Interviewer: The target is the mitochondrial ubiquinone biosynthesis protein COQ4 homolog from Leishmania infantum.

Target sequence: MKNCMMADQRGRSILKHQPVVGDEALEFSRGLAPSTFGFRYAAYMDRNHFLPSGRTAVKHIADPTLAYVMTRYRQCHDFVHIITGCGRSIEEELAVKIFEWKHTGLPLGLLSLLGGAPRLAAAQWAHMRLYWEWASRNAPCSRHGEPAVPMYLNVPWEDMLAKEYDEVVAYTGITPLPQFLEKRQQH

Starting minibinder sequence: MEELKRAIRRAQEKIAELRNTDDPDERRRIREEIRDEADDIFDKFFDFLAKHDDLDDSDELKAARRQIIGILIDLAQM

The predicted pose of the binder on its target:
């Protein structure tokens, strides 16, 4: 993850300035218009009784830069839920894990999926193939200037809270999962 | 199930190749090939779970899950 951040100018700036969305930014976001990215973030956090301070704490990492990368990873995970349109249901959590695998190449989410041995109905397992296709089209990050989804650790989430949700989605270049599924049903 | 087993074997072979490769560009290429094999593995794995919820297949499924976990652990360590 750190090396992917270093490869991009925004990633290098983020590692230098180490921005964090704190509890005050959450309060600011609650006051935004419902159409904004920040309002949706706040609604997600409030629905789940989450606070940024409770979700981003990182301890016992001696290297300050690696400690920050882990803090940013944990916070960005919540932003991924917002931008992908994935809530906290079992299927939606699995869709986000598949997305993160495709986006980062890191197997941790898939290990959690397999190690947890979730009990799903046969129809729910059929949905995993749809989520895999969605992630394959939407998750691969840009490398060396190619058109693709930016590395989500390098997205300036902190500066975009007041932007329209659709504007932030356009910045990432993804199709949120609900919209992807709706478009497939129309064909 | 045979298609899933073949995909698992291909991924295991690629992991062995990666383990014996030092060149950074070749390691990157092999990692991408392992990602492609993982795509095939999970496509077949989810398809099998969706279509074959039969108790007679549960032991083979458990074995396949353990092998996939092993592949992912190996990949995480490299």
């Amino acid at each position: 993850m750190k090396n992917c951040m270093m490869a991009d100018q925004r990633g290098r700036s983020i590692l230098k300035h180490q921005p964090v969305v704190g509890d005050e930014a959450l309060e600011f976001s609650r006051g935004l218009a419902p159409s904004t990215f920040g309002f949706r973030y706040a609604a997600y956090m409030d629905r789940n009784h989450f606070l940024p301070s409770g979700r981003t704490a990182v301890k016992h990492i001696a290297d300050p830069t690696l400690a920050y990368v882990m803090t940013r990873y944990r916070q960005c995970h919540d932003f991924v839920h917002i931008i992908t349109g994935c809530g906290r249901s079992i299927e939606e959590e699995l869709a986000v894990k598949i997305f993160e695998w495709k986006h980062t190449g890191l197997p941790l989410g898939l290990l959690s999926l397999l190690g947890g041995a979730p009990r799903l109905a046969a129809a729910q397992w059929a949905h995993m193939r749809l989520y895999w296709e969605w992630a394959s089209r939407n998750a691969p990050c840009s490398r060396h200037g190619e058109p693709a989804v930016p590395m989500y650790l390098n997205v300036p989430w902190e500066d975009m809270l007041a932007k329209e949700y659709d504007e932030v989605v356009a910045y990432t270049g993804i199709t949120p999962l609900p919209q992807f599924l709706e478009k497939r049903q129309q064909h | 199930m045979e298609e899933l087993k073949r995909a698992i074997r291909r991924a295991q072979e690629k992991i062995a190749e990666l383990r014996n490769t030092d060149d950074p560009d070749e390691r990157r290429r092999i990692r991408e090939e392992i990602r492609d094999e993982a795509d095939d593995i999970f496509d077949k794995f989810f398809d099998f779970l969706a279509k074959h919820d039969d108790l007679d297949d549960s032991d083979e499924l458990k074995a396949a899950r353990r092998q996939i976990i092993g592949i992912l652990i190996d990949l995480a360590q490299m």

None of these binders was made or assayed; structures and outcomes alike are computed.

The first trial pairs D39I in the binder's second helix with R65I in its third. What happens?

Designer: The design is far less likely to bind, by the model. Originally, Asp39 forms a salt bridge with target Lys102 and a hydrogen bond with target Trp132, while Arg65 hydrogen-bonds to the backbone of target Leu114. Isoleucine side chains cannot make these bonds, a plausible cause, but the variant cannot be placed reliably, and neither mutation can be blamed alone.

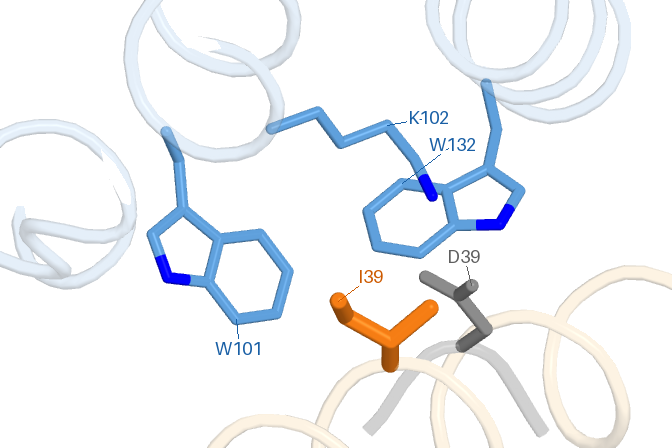
D39I beside target Trp101, Lys102 and Trp132, with the old side chain gray, the new one orange and target residues blue. Only one of the repeated predictions is pictured each time, with dashes for its possible hydrogen bonds; the discussion ignores those that don't recur across predictions.

Interviewer: What about F46I, in the second helix?

Designer: It is predicted to bind better and becomes the current lead. Phe46 touches target Trp125, Met128 and Trp132; isoleucine keeps those and adds target Arg129. The smaller, branched side chain may fit this patch more comfortably, although binder Asp47 loses its salt bridge to that arginine.

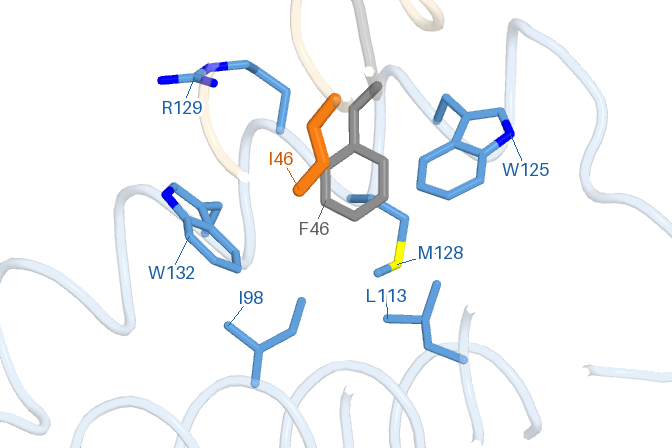
F46I among target Trp125, Met128, Arg129 and Trp132.

Interviewer: And D43L in that helix, with D53P in the following loop?

Designer: Together they are expected to enhance affinity, and both are kept. Asp43 has polar bonds to target Arg129 and Trp132, whereas leucine lies against both, perhaps suiting the arginine's carbon stem and the tryptophan's ring. Pro53 rests on target Ala122, which Asp53 only grazes. Either mutation, or both, could be responsible.

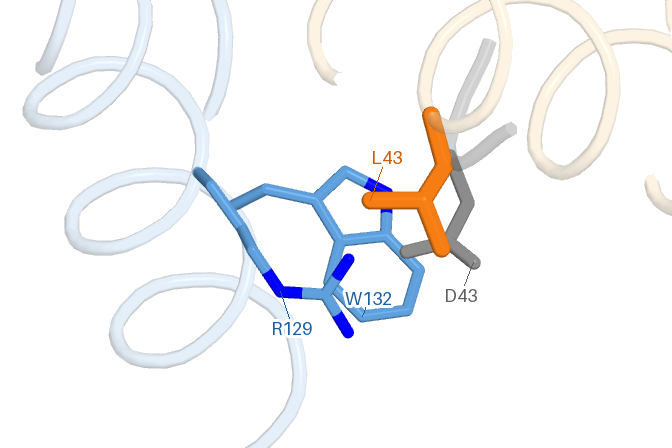
D43L beside target Arg129 and Trp132.

Interviewer: How does L72V fare, in the third helix?

Designer: Predicted binding is about the same, so it is not adopted. Both side chains touch target Pro107 and Leu111, but valine trades target Trp101 and Leu110 for Leu108. This hydrophobic patch seems to accept either shape.

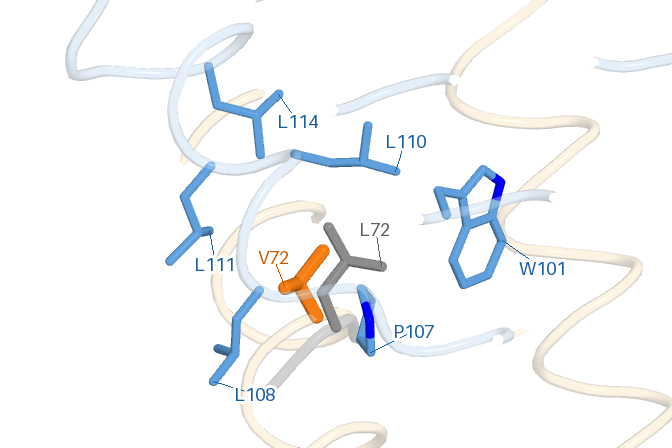
L72V near target Trp101, Pro107, Leu108, Leu110 and Leu111.

Interviewer: Suppose L72V comes with A38V, in the second helix?

Designer: That pair is more likely to bind, by the model, and both mutations join the current lead. Val72 makes the same trade as before. Val38, like the alanine, touches target Trp101, and its extra methyl groups may cover the ring more fully. Since L72V alone is neutral, the gain points to A38V, though it might depend on having Val72 too.

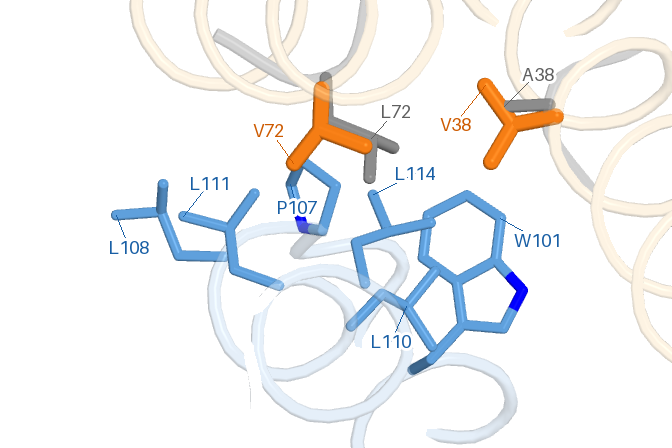
A38V and L72V with target Trp101, Pro107, Leu108 and Leu111.

Interviewer: What comes of L49M in the second helix and D56L in the loop?

Designer: Expected affinity hardly moves, and neither is kept. Methionine takes over leucine's contact with target Trp125. Leu56 stays against target Arg119 without the aspartate's salt bridge, suggesting that this bridge is dispensable.

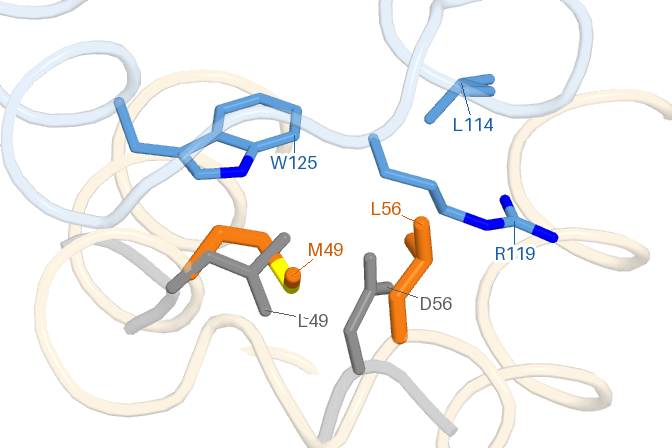
L49M and D56L near target Leu114, Arg119 and Trp125.

Interviewer: How about R35Y in the second helix with L75A in the third?

Designer: They are expected to reduce affinity sharply, so the current lead stands. Tyr35 touches target Trp101, as the arginine does. Leu75 contacts target Trp101 and Pro107, but alanine holds on to neither. Losing that hydrophobic cover may matter, though the tyrosine could also be at fault. Binder Asp39 also loses a hydrogen bond to target Trp101.

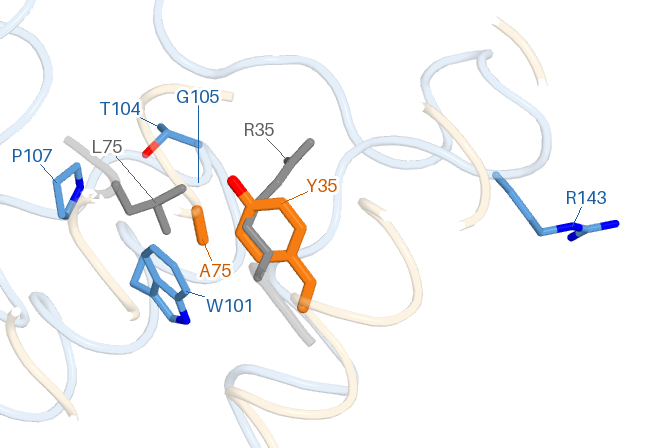
R35Y and L75A around target Trp101, Pro107 and Arg143.

Interviewer: What does F45V do, in the second helix?

Designer: It is predicted to bind about equally well and is left out. Phe45 lies against target Leu114 and Trp125, while valine makes no lasting contact with the target. The ring apparently contributes less than its position suggests.

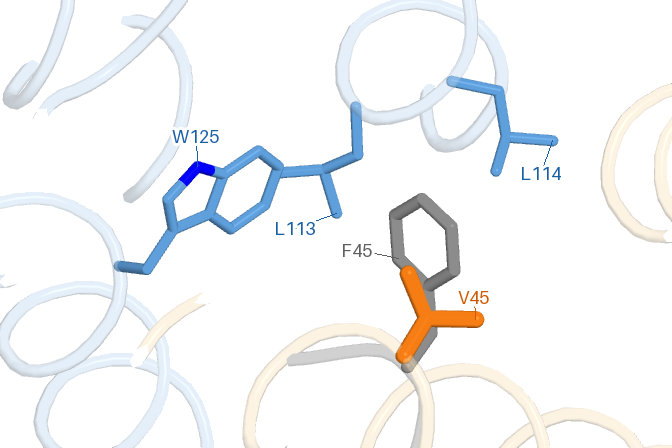
F45V near target Leu113, Leu114 and Trp125.

Interviewer: And the trial combining D56Y in the loop with L75T in the third helix?

Designer: Binding is about as likely as before, by the model, so neither is carried forward. Tyr56 gives up the salt bridge but touches target Arg119 and Trp125, and hydrogen-bonds to the target backbone at Leu113, Leu114 and Gly115. Thr75 keeps target Pro107 and loses Trp101. A gain may offset a loss, or both mutations may be neutral.

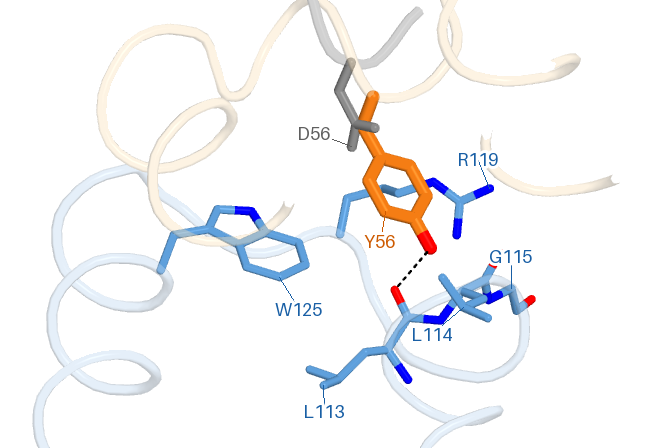
D56Y with target Leu113, Leu114, Gly115, Arg119 and Trp125.

Interviewer: What about A76I, near the end of the third helix?

Designer: Predicted affinity is essentially level, and alanine stays. Both side chains touch target Pro107 and Leu108. Meanwhile binder Val72 loses target Leu108, and binder Leu75 loses target Trp101, so the added bulk may merely redistribute contact.

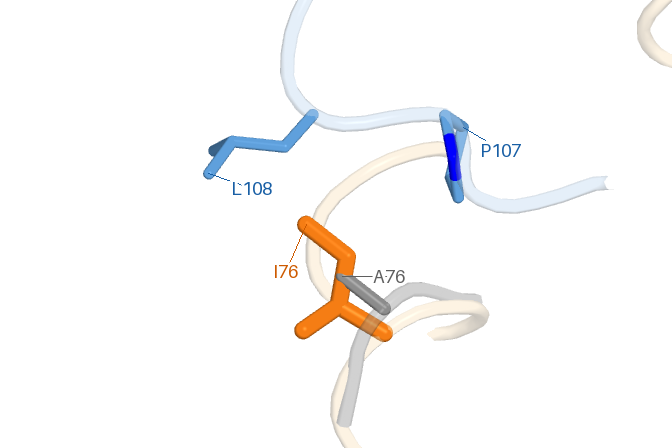
A76I beside target Pro107 and Leu108.

Interviewer: How does D56L fare alongside L61M, in the third helix?

Designer: The pair is predicted to bind neither better nor worse, and is set aside. Leu56 again touches target Arg119 without a salt bridge. Binder position 61 has no persistent target contact as either leucine or methionine.

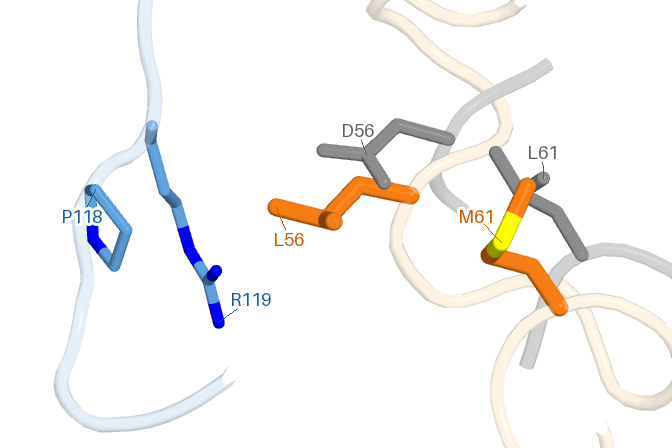
D56L and L61M with target Pro118 and Arg119.

Interviewer: What follows from P53I in the loop and I69M in the third helix?

Designer: Little change in expected affinity, so the current lead remains. Isoleucine preserves proline's contact with target Ala122, hinting that proline is not essential there. Ile69 touches target Leu111 and Leu114; methionine keeps only the former, with no evident cost to the pair.

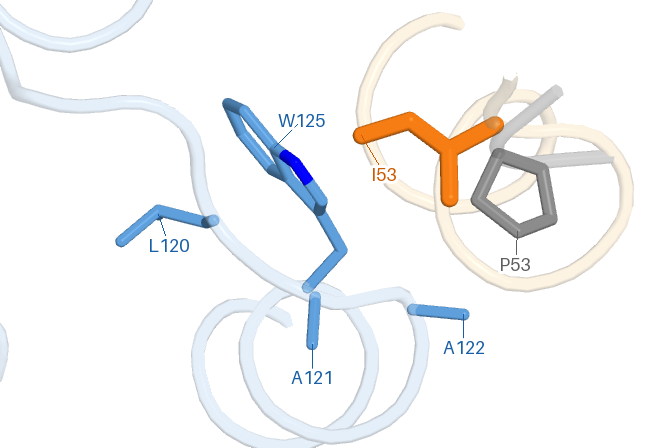
P53I near target Leu120, Ala121, Ala122 and Trp125.

Interviewer: And D39M in the second helix with P53F in the loop?

Designer: This design is predicted to bind far worse, and both are dropped. In the current lead, Asp39 pairs with target Lys102 and hydrogen-bonds to target Trp101 and Trp132, while Pro53 meets target Ala122. The variant has no dependable bound arrangement to inspect. As with D39I, losing the acid is a reasonable suspect, but the bulky phenylalanine could contribute.

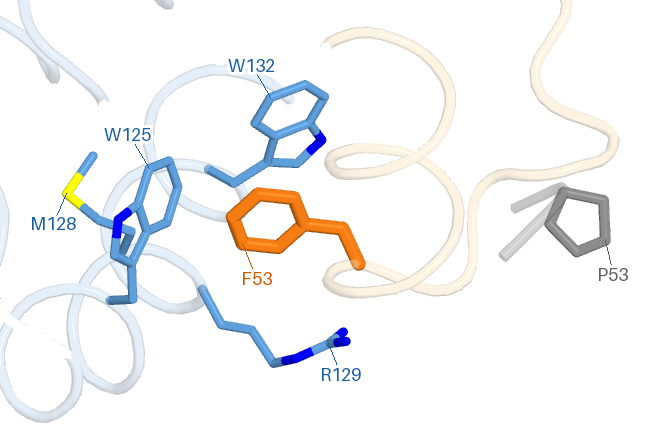
P53F, with the old binder laid onto the new pose, and target Trp125, Met128, Arg129 and Trp132.

Interviewer: What about D39E in the second helix with V72I in the third?

Designer: Modelled affinity is much the same, and neither is adopted. Glutamate retains the salt bridge to target Lys102 and the hydrogen bond to target Trp132, though not the one to Trp101. Ile72, like valine, touches target Pro107, Leu108 and Leu111. This suggests that an acid at binder position 39 matters more than its exact length.

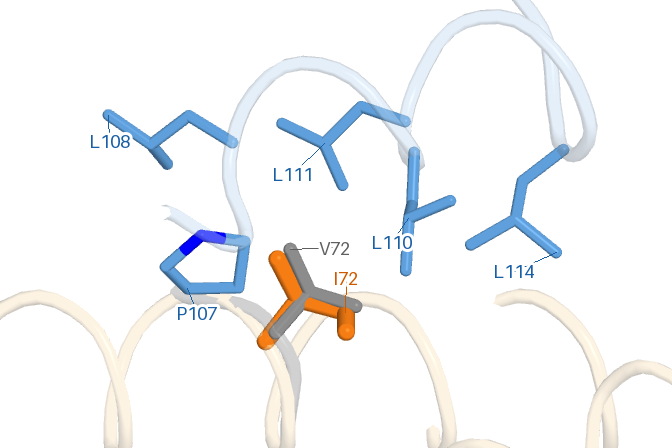
V72I beside target Pro107, Leu108 and Leu111.

Interviewer: Which design is best overall?

Designer: The one from the fifth trial, carrying A38V, D43L, F46I, D53P and L72V. It is predicted to bind far better than the start, with moderate confidence in the modelled interface.

Its sequence: MEELKRAIRRAQEKIAELRNTDDPDERRRIREEIRDEVDDIFLKFIDFLAKHPDLDDSDELKAARRQIIGIVIDLAQM

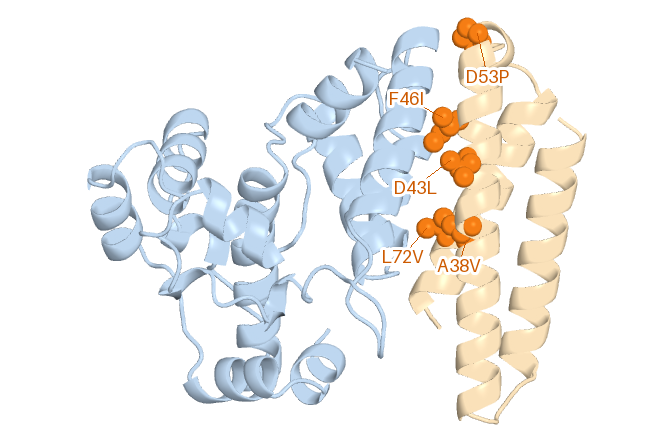
The whole final complex, with the target pale blue, the binder pale orange and side chains that differ from the start as orange spheres.

Interviewer: So what does this target want from a binder?

Designer: The predictions favor a largely hydrophobic face on two helices, with an acid at binder position 39 to meet target Lys102 and Trp132. On the second helix, they favor Val38 against target Trp101, and aliphatic Leu43 and Ile46 against target Arg129 and Trp132, although Leu43 shares its credit with Pro53 in the loop. Binder Phe42 also sits in the interface but is never varied.

On the third helix, position 72 accepts leucine, valine or isoleucine against target Pro107 and Leu111. Binder positions 45, 49, 56 and 76 also tolerate the substitutions tried.

The predictions argue against replacing binder Asp39 with a hydrophobic residue, and against cutting Leu75 down to alanine. Those warnings come from paired mutations, so R65I, P53F and R35Y deserve caution as well.